Substitutions in a nanobody directed at a DUF4911 protein

The surface covered by this nanobody was a largely helical patch of a DUF4911 domain-containing protein from Nitrospinota. Tyrosines and aliphatic side chains lay there among charged residues, and a loop completed the site.

Target sequence: MQPPHTDSVQWILEVEPKDIAYIVGTFEAYDGLAVVRTLDPKRGHIELMITPDFESDVASVVEALSREIPVQILSR

Starting nanobody sequence: QLQLVESGGGLVQAGGSMRLSCAASGSISDYPMGWHRQAPGKQRELVAAIVGSATAYDDSVKGRFTISRDNTKNTVYLQMNSLKVEDTAVYYCARISLIRLDEAYWGQGTQVTVSS

Predicted complex (target, then binder):
Amino acid sequence: MQPPHTDSVQWILEVEPKDIAYIVGTFEAYDGLAVVRTLDPKRGHIELMITPDFESDVASVVEALSREIPVQILSR
Amino acid sequence: QLQLVESGGGLVQAGGSMRLSCAASGSISDYPMGWHRQAPGKQRELVAAIVGSATAYDDSVKGRFTISRDNTKNTVYLQMNSLKVEDTAVYYCARISLIRLDEAYWGQGTQVTVSS
């Protein structure tokens, strides 16, 4: 049984655990870009579920964040 | 270093519209930019922010204010519609930090006064 997210784009990010709050807060402030959740707080793994129309906007936000803190894209 | 110059403020009647501009002395295309305001006796508050094409707004201005940017002119705009007396404040353009929200590079501000 496939989940209902076949037209969503998933990104997995890795940040230092102390920086998780910045990622979550940023994506909550920019309404509608992505649904954000923490997958593994000890490893700093965060999931972004992105509507395809907003993938370029998410990239801009992640790039801006990466200039201030280490952010690695584990999968996209 | 980066210099920001706000313009476009003035006196406007309630219900009116006004567009603020923020000219930057260098490229802003790769940086988060924002508009803040400070009313008399109040702390400075973030009104709108833009990163690339992504935008965020304070709840008090959603649906009335629109932030935009023109990277070819190194300029950020704030279109303010349906203005209220409560919008009276000095408006500041800033390059902002997504991490340290109190760390900003400020212009001198432009006064917006909304009369009833």
């Amino acid at each position: 049984m496939q989940p209902p997210h076949t037209d969503s784009v998933q990104w997995i990010l890795e940040v230092e655990p102390k920086d998780i709050a910045y990622i979550v807060g940023t994506f909550e402030a920019y309404d509608g870009l992505a649904v954000v959740r923490t997958l593994d707080p000890k490893r700093g793994h965060i999931e972004l579920m992105i509507t395809p129309d907003f993938e370029s906007d998410v990239a801009s936000v992640v790039e801006a964040l990466s200039r201030e803190i280490p952010v690695q894209i584990l999968s996209r | 270093q980066l210099q920001l110059v706000e313009s476009g403020g003035g006196l406007v009647q309630a219900g009116g519209s006004m567009r603020l501009s923020c000219a930057a002395s260098g490229s802003i295309s790769d940086y988060p930019m924002g508009w803040h305001r400070q009313a008399p006796g109040k702390q400075r508050e973030l009104v709108a922010a833009i990163v690339g094409s992504a935008t965020a707004y304070d709840d008090s201005v959603k649906g009335r204010f629109t932030i935009s940017r023109d990277n070819t002119k190194n300029t950020v705009y704030l279109q303010m519609n349906s203005l209220k007396v409560e919008d009276t404040a000095v408006y500041y353009c800033a390059r902002i930090s997504l991490i340290r929200l109190d760390e900003a590079y400020w212009g001198q501000g432009t006064q917006v006064t909304v009369s009833s």

All structures and binding effects described here were predicted by computation, and none was measured. Residues are numbered sequentially along each chain, without an antibody numbering scheme. Each trial made one substitution in the running best, initially the starting nanobody.

Trial 1. V51L lengthened Val51, which sat in the binder's second complementarity-determining region (CDR2) against the target's Tyr30 and Val61. According to the prediction, the variant bound the target worse than the running best, and valine was kept. No reliable model of the complex emerged, so the leucine's contacts were unknown. Leucine is larger than valine and branches farther from the backbone, which may have spoiled a close fit.

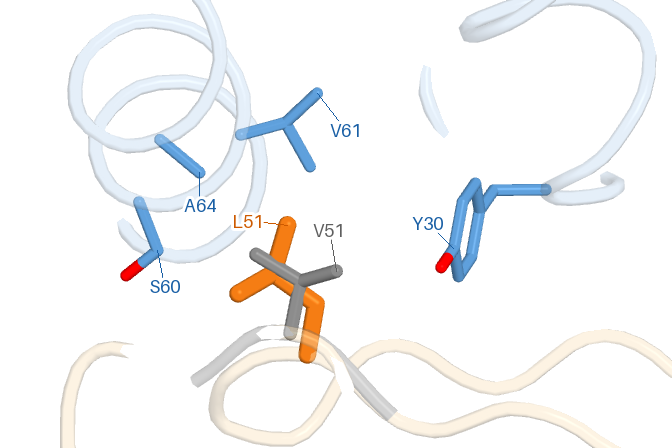
V51L is shown with target Tyr30, Ser60, Val61 and Ala64, with the old side chain in gray, the new one in orange and the target's residues in blue. Each close-up shows one of several predicted models, with close polar atoms joined by dashes; a bond that most other predictions lack is treated as absent in the text.

Trial 2. A56K placed a long, positively charged side chain in CDR2, where Ala56 had touched the target's Ala29 and Tyr30. What it produced was tighter predicted binding, and the variant became the running best. Lys56 lay against the same target residues. Elsewhere, binder Tyr31 met target Arg67, binder Ala49 met target Tyr30, and the backbone of binder Ser53 hydrogen-bonded to target Asp57, while binder Ser97 lost its hydrogen bond to target Glu68. Since the lysine formed no salt bridge, the gain may have reflected a resettling of the wider interface.

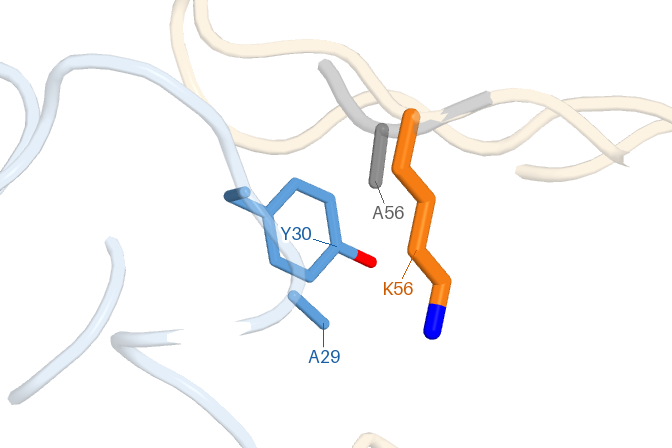
A56K is shown with target Ala29 and Tyr30.

Trial 3. A54I enlarged Ala54 of CDR2, whose methyl group rested on Tyr30 and Leu33 in the target's loop. Taken alone, this variant was expected to bind far less tightly than the running best, and it was discarded. The binder could not be placed on the target with confidence. A plausible inference is that the space beside the loop admitted a methyl group but little more.

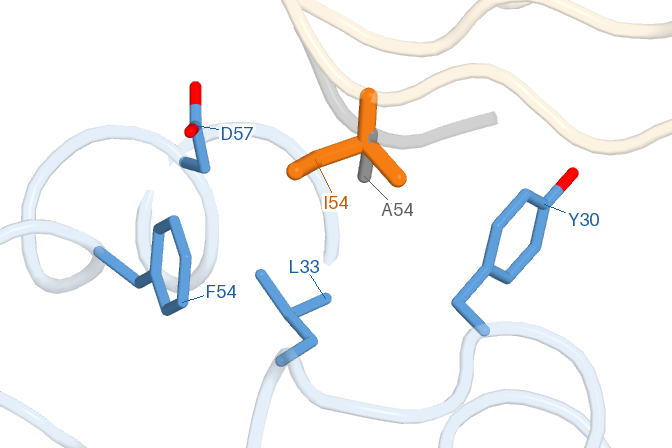
The binder's A54I is shown with target Tyr30, Leu33, Phe54 and Asp57.

Trial 4. S97H introduced an imidazole ring in CDR3, where Ser97 now only grazed the target's Glu68. With S97H, the modelled binder held the target far more firmly, and the substitution was carried forward alongside A56K. His97 packed against that glutamate, although binder Arg100 lost a hydrogen bond to the glutamate's backbone. The ring probably covered surface that serine was too short to reach, while remaining polar enough to suit an acidic neighbor.

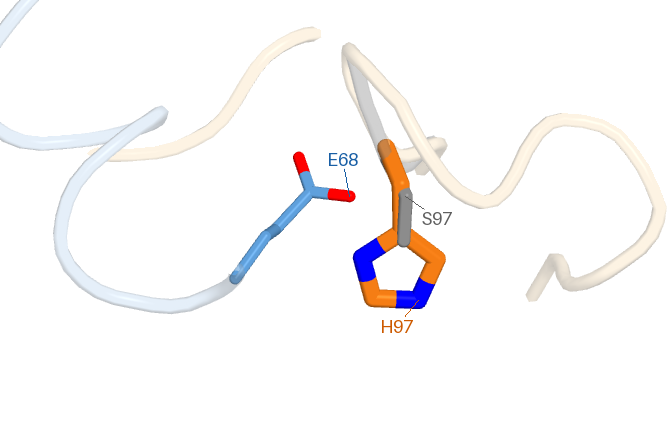
S97H is shown with target Glu68.

Trial 5. V51F put an aromatic ring in place of binder Val51, which by then contacted the target's Tyr30, Ser60 and Val61. The substitution rendered the binder far less potent in predicted binding and was dropped. Phe51 still touched target Ser60 and Val61 but exchanged Tyr30 for Ala64. In the binder's CDR1, Tyr31 and Pro32 lost their respective contacts with target Arg67 and Ala64. The ring apparently could not fit the valine's niche and dislodged CDR1 by extending along the target helix.

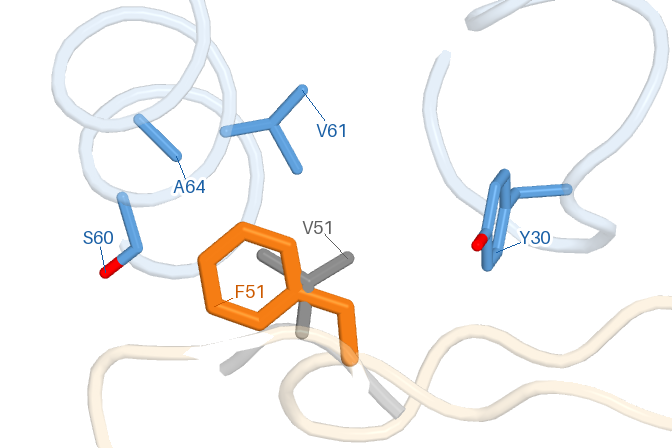
V51F is shown with target Tyr30, Ser60, Val61 and Ala64.

Trial 6. V51S exchanged the same valine, seated among target Tyr30, Ser60 and Val61, for a small polar residue. According to the prediction, the variant bound far worse than the running best, so Val51 stayed. No dependable binding arrangement was obtained. Serine presumably left nonpolar surface uncovered, and together with the leucine and phenylalanine results this suggested a need for a hydrophobic side chain of about valine's size.

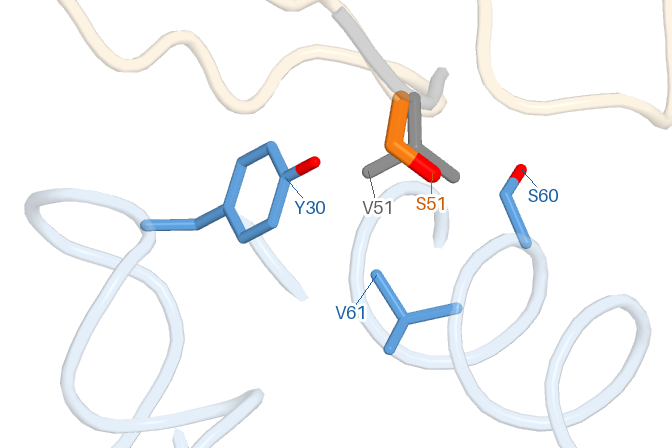
V51S, laid onto the earlier design's pose, is shown with target Tyr30, Ser60 and Val61.

Trial 7. T55D added a negative charge at Thr55 of CDR2, whose backbone was hydrogen-bonded to the backbone of target Asp31. What it produced was essentially unaltered predicted binding, and threonine was retained. Asp55 lacked the hydrogen bond and only brushed the target's Ala29, Tyr30 and Asp31. That bond therefore seemed to contribute little on balance.

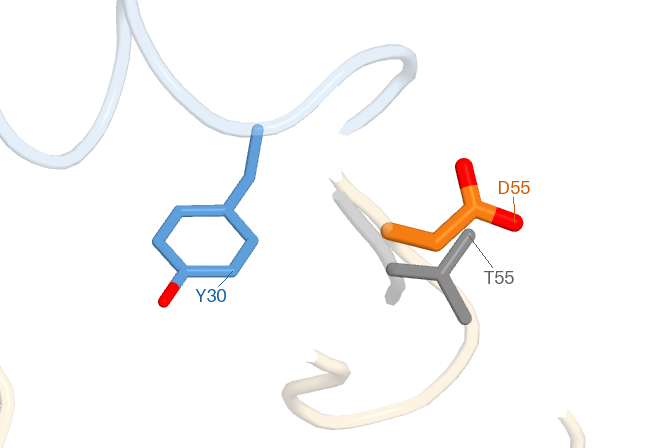
T55D is shown with target Tyr30.

Trial 8. K56A restored the original alanine in place of binder Lys56, which lay against target Ala29 and Tyr30. The variant was expected to bind about as tightly as the running best, which kept its lysine. Ala56 touched only Tyr30 of that pair. Binder Ala54 shifted from target Tyr30 to Asp57, binder Tyr31 left target Arg67, and binder Ser53 lost a hydrogen bond to target Asp57. The contacts did not explain why lysine had helped earlier yet was dispensable now, although the arrival of binder His97 may have made it less important.

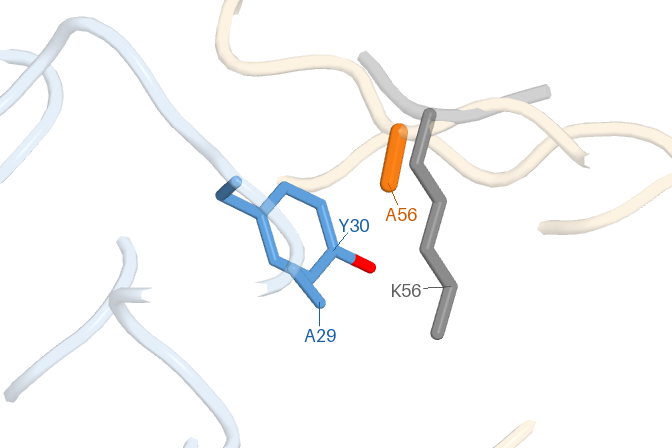
K56A is shown with target Ala29 and Tyr30.

Trial 9. T55K brought a positive charge to binder Thr55, the backbone partner of target Asp31. With T55K, the modelled binder held the target about as firmly as before, and the running best was unchanged. Lys55 preserved the bond between the backbones but formed no salt bridge with the aspartate. Tolerance of either charge suggested that this side chain played little part in the interface.

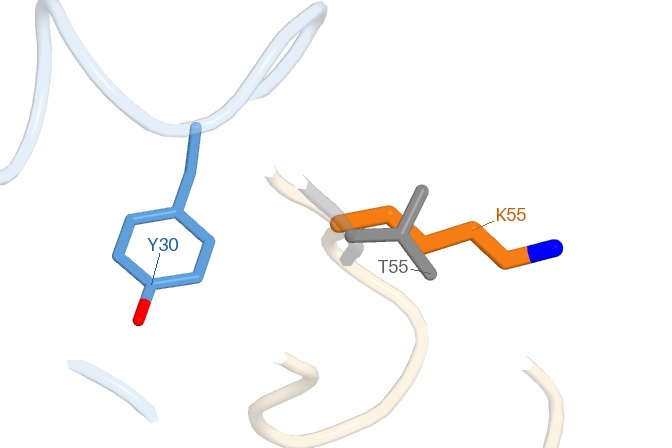
T55K is shown with target Tyr30.

Trial 10. R100L substituted a hydrophobic residue for Arg100 of CDR3, which leaned on target Glu68 and hydrogen-bonded to it through its own backbone. The change rendered the binder far less potent in computed binding and was rejected. Leu100 kept both interactions, and the only contact lost was the packing of binder Ile99 against the same glutamate. This hardly accounted for so large an effect, though a nonpolar side chain may have been poorly suited to the charged surroundings.

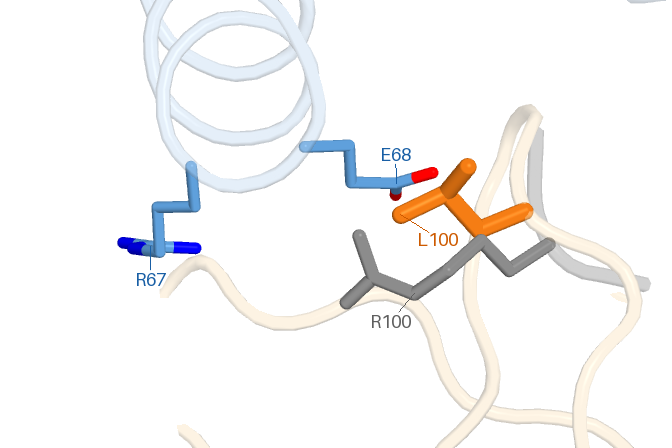
R100L is shown with target Arg67 and Glu68.

Trial 11. I99R introduced a charge at Ile99 of CDR3, which nestled among target Tyr22, Leu65, Glu68 and Ile69 and made a backbone hydrogen bond to the glutamate. According to the prediction, the variant bound far worse than the running best, and it was set aside. Arg99 gained a salt bridge with target Asp19 and a backbone hydrogen bond to target Tyr22, but it approached the target's positively charged Lys18 and no longer packed against Leu65 or Glu68. Binder Ser53 also lost a hydrogen bond to target Asp57, and binder Leu98 left target Thr26. The new polar bonds probably could not repay the lost packing and the charge repulsion.

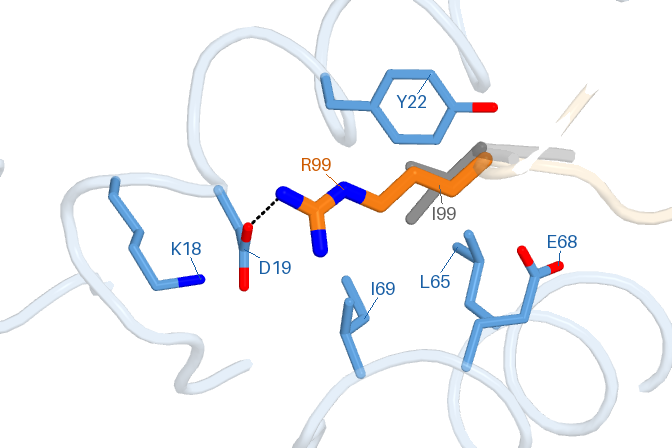
I99R is shown with target Lys18, Asp19, Tyr22, Leu65, Glu68 and Ile69.

Trial 12. I99L replaced the same isoleucine, in contact with target Tyr22, Leu65, Glu68 and Ile69, with its isomer. The result was much the same predicted binding, and Ile99 remained. Leu99 reproduced those contacts and the backbone hydrogen bond, while binder Leu98 parted from target Thr26 at no evident cost. Hydrophobic bulk thus appeared to matter more here than the position of the branch.

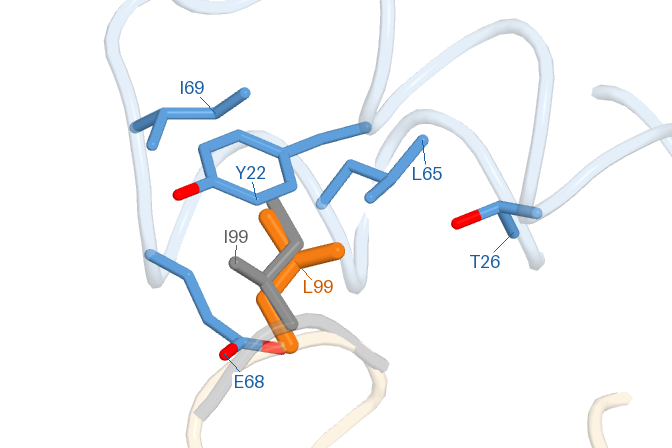
I99L is shown with target Tyr22, Thr26, Leu65, Glu68 and Ile69.

Trial 13. R100N put a short, neutral amide in place of binder Arg100, which engaged target Glu68 by packing and by a backbone hydrogen bond. Taken alone, the variant was expected to bind about as tightly as the running best, and it was not adopted. Asn100 kept the hydrogen bond but gave up the packing. Neither the length nor the charge of arginine seemed necessary, and the contrast with leucine pointed to polarity as the useful property.

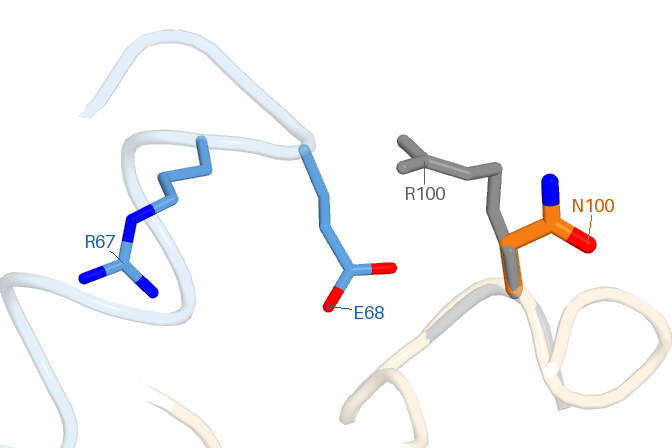
R100N is shown with target Arg67 and Glu68.

Trial 14. H97R exchanged the ring of binder His97, which rested on target Glu68, for a long, positively charged side chain. With H97R, the modelled binder held the target less firmly, so histidine was kept. Arg97 still lay against the glutamate but made no salt bridge. Binder Leu98 lost contact with target Thr26, a weak explanation because the same loss had been harmless with I99L. The compact ring may simply have fitted better than the flexible arginine.

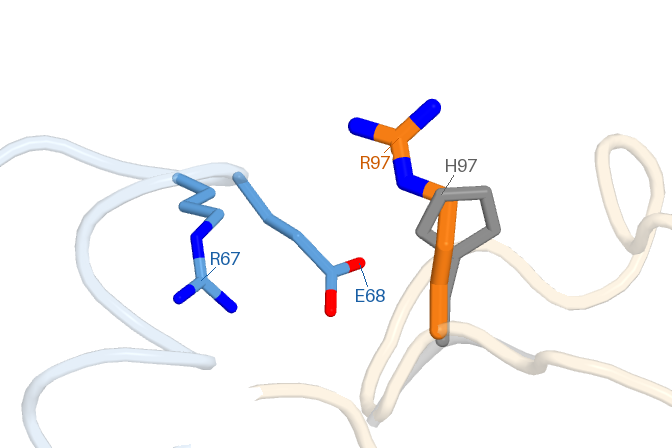
H97R is shown with target Arg67 and Glu68.

Trial 15. L98I moved the branch point of Leu98 in CDR3, which touched target Thr26, Tyr30, Val61, Ala64 and Leu65 and made a backbone hydrogen bond to target Glu68. The substitution left predicted binding neither clearly stronger nor weaker, and leucine stayed. Ile98 no longer reached target Tyr30 or Val61 but kept the rest. Binder Ala49 and Ala54 also left target Tyr30, and binder Ser53 lost a hydrogen bond to target Asp57. The remaining hydrophobic contacts and the backbone bond were apparently sufficient.

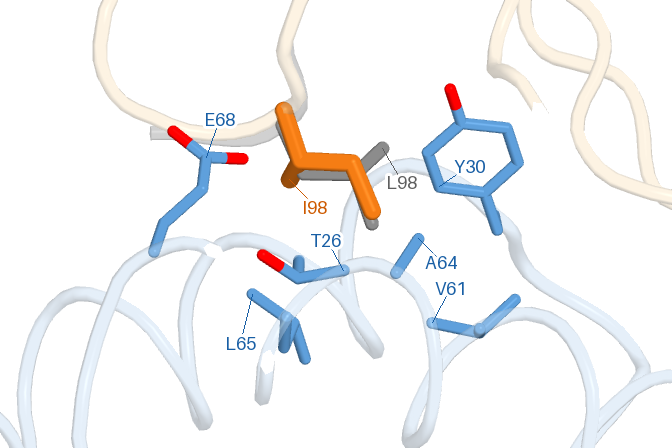
L98I is shown with target Thr26, Tyr30, Val61, Ala64, Leu65 and Glu68.

Trial 16. A54F added a phenyl ring to binder Ala54, beside target Tyr30 and Leu33. According to the prediction, the variant bound far worse than the running best, and alanine was retained. The modelled complex was too uncertain for contacts to be assigned. Since aliphatic and aromatic replacements had fared alike, lack of room was the likeliest cause.

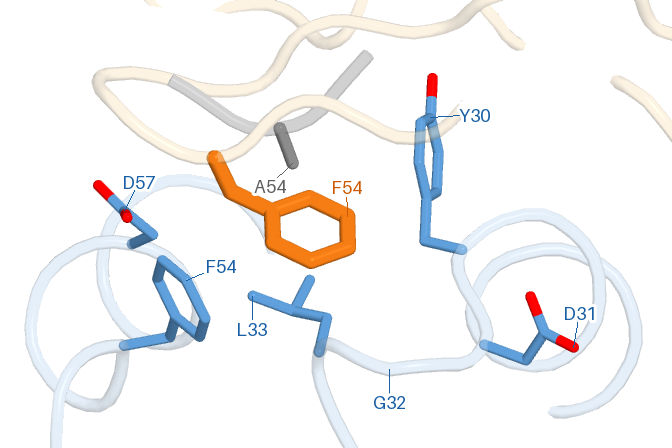
The binder's A54F is shown with target Tyr30, Asp31, Gly32, Leu33, Phe54 and Asp57.

The best design overall was A56K/S97H, which had a confidently modelled interface and was predicted to bind far better than the starting nanobody.

Final sequence: QLQLVESGGGLVQAGGSMRLSCAASGSISDYPMGWHRQAPGKQRELVAAIVGSATKYDDSVKGRFTISRDNTKNTVYLQMNSLKVEDTAVYYCARIHLIRLDEAYWGQGTQVTVSS

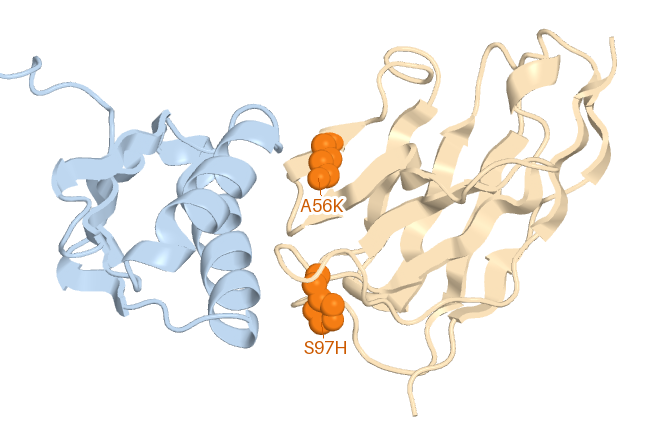
The whole final complex is shown with the target in pale blue, the binder in pale orange and the A56K/S97H side chains as orange spheres.

The predictions favored a binder whose CDR3 covered the target's nonpolar helical surface and surrounded its Glu68. Binder positions 98 and 99 were suited by leucine or isoleucine, and the backbones of residues 98 to 100 hydrogen-bonded to that glutamate. Histidine was the best residue tried at binder position 97 and gave the largest predicted gain, while position 100 accepted a polar side chain, either arginine or asparagine.

In CDR2, around the target's Tyr30, the predictions favored small hydrophobic residues: valine at binder position 51 and alanine at 54. Position 55 tolerated either charge, and lysine at 56 helped initially but was about equal to alanine once His97 was present. The changes to avoid were added bulk at 51 or 54, serine at 51, leucine at 100, and arginine at 97 or 99, even though acidic target residues lay within its reach.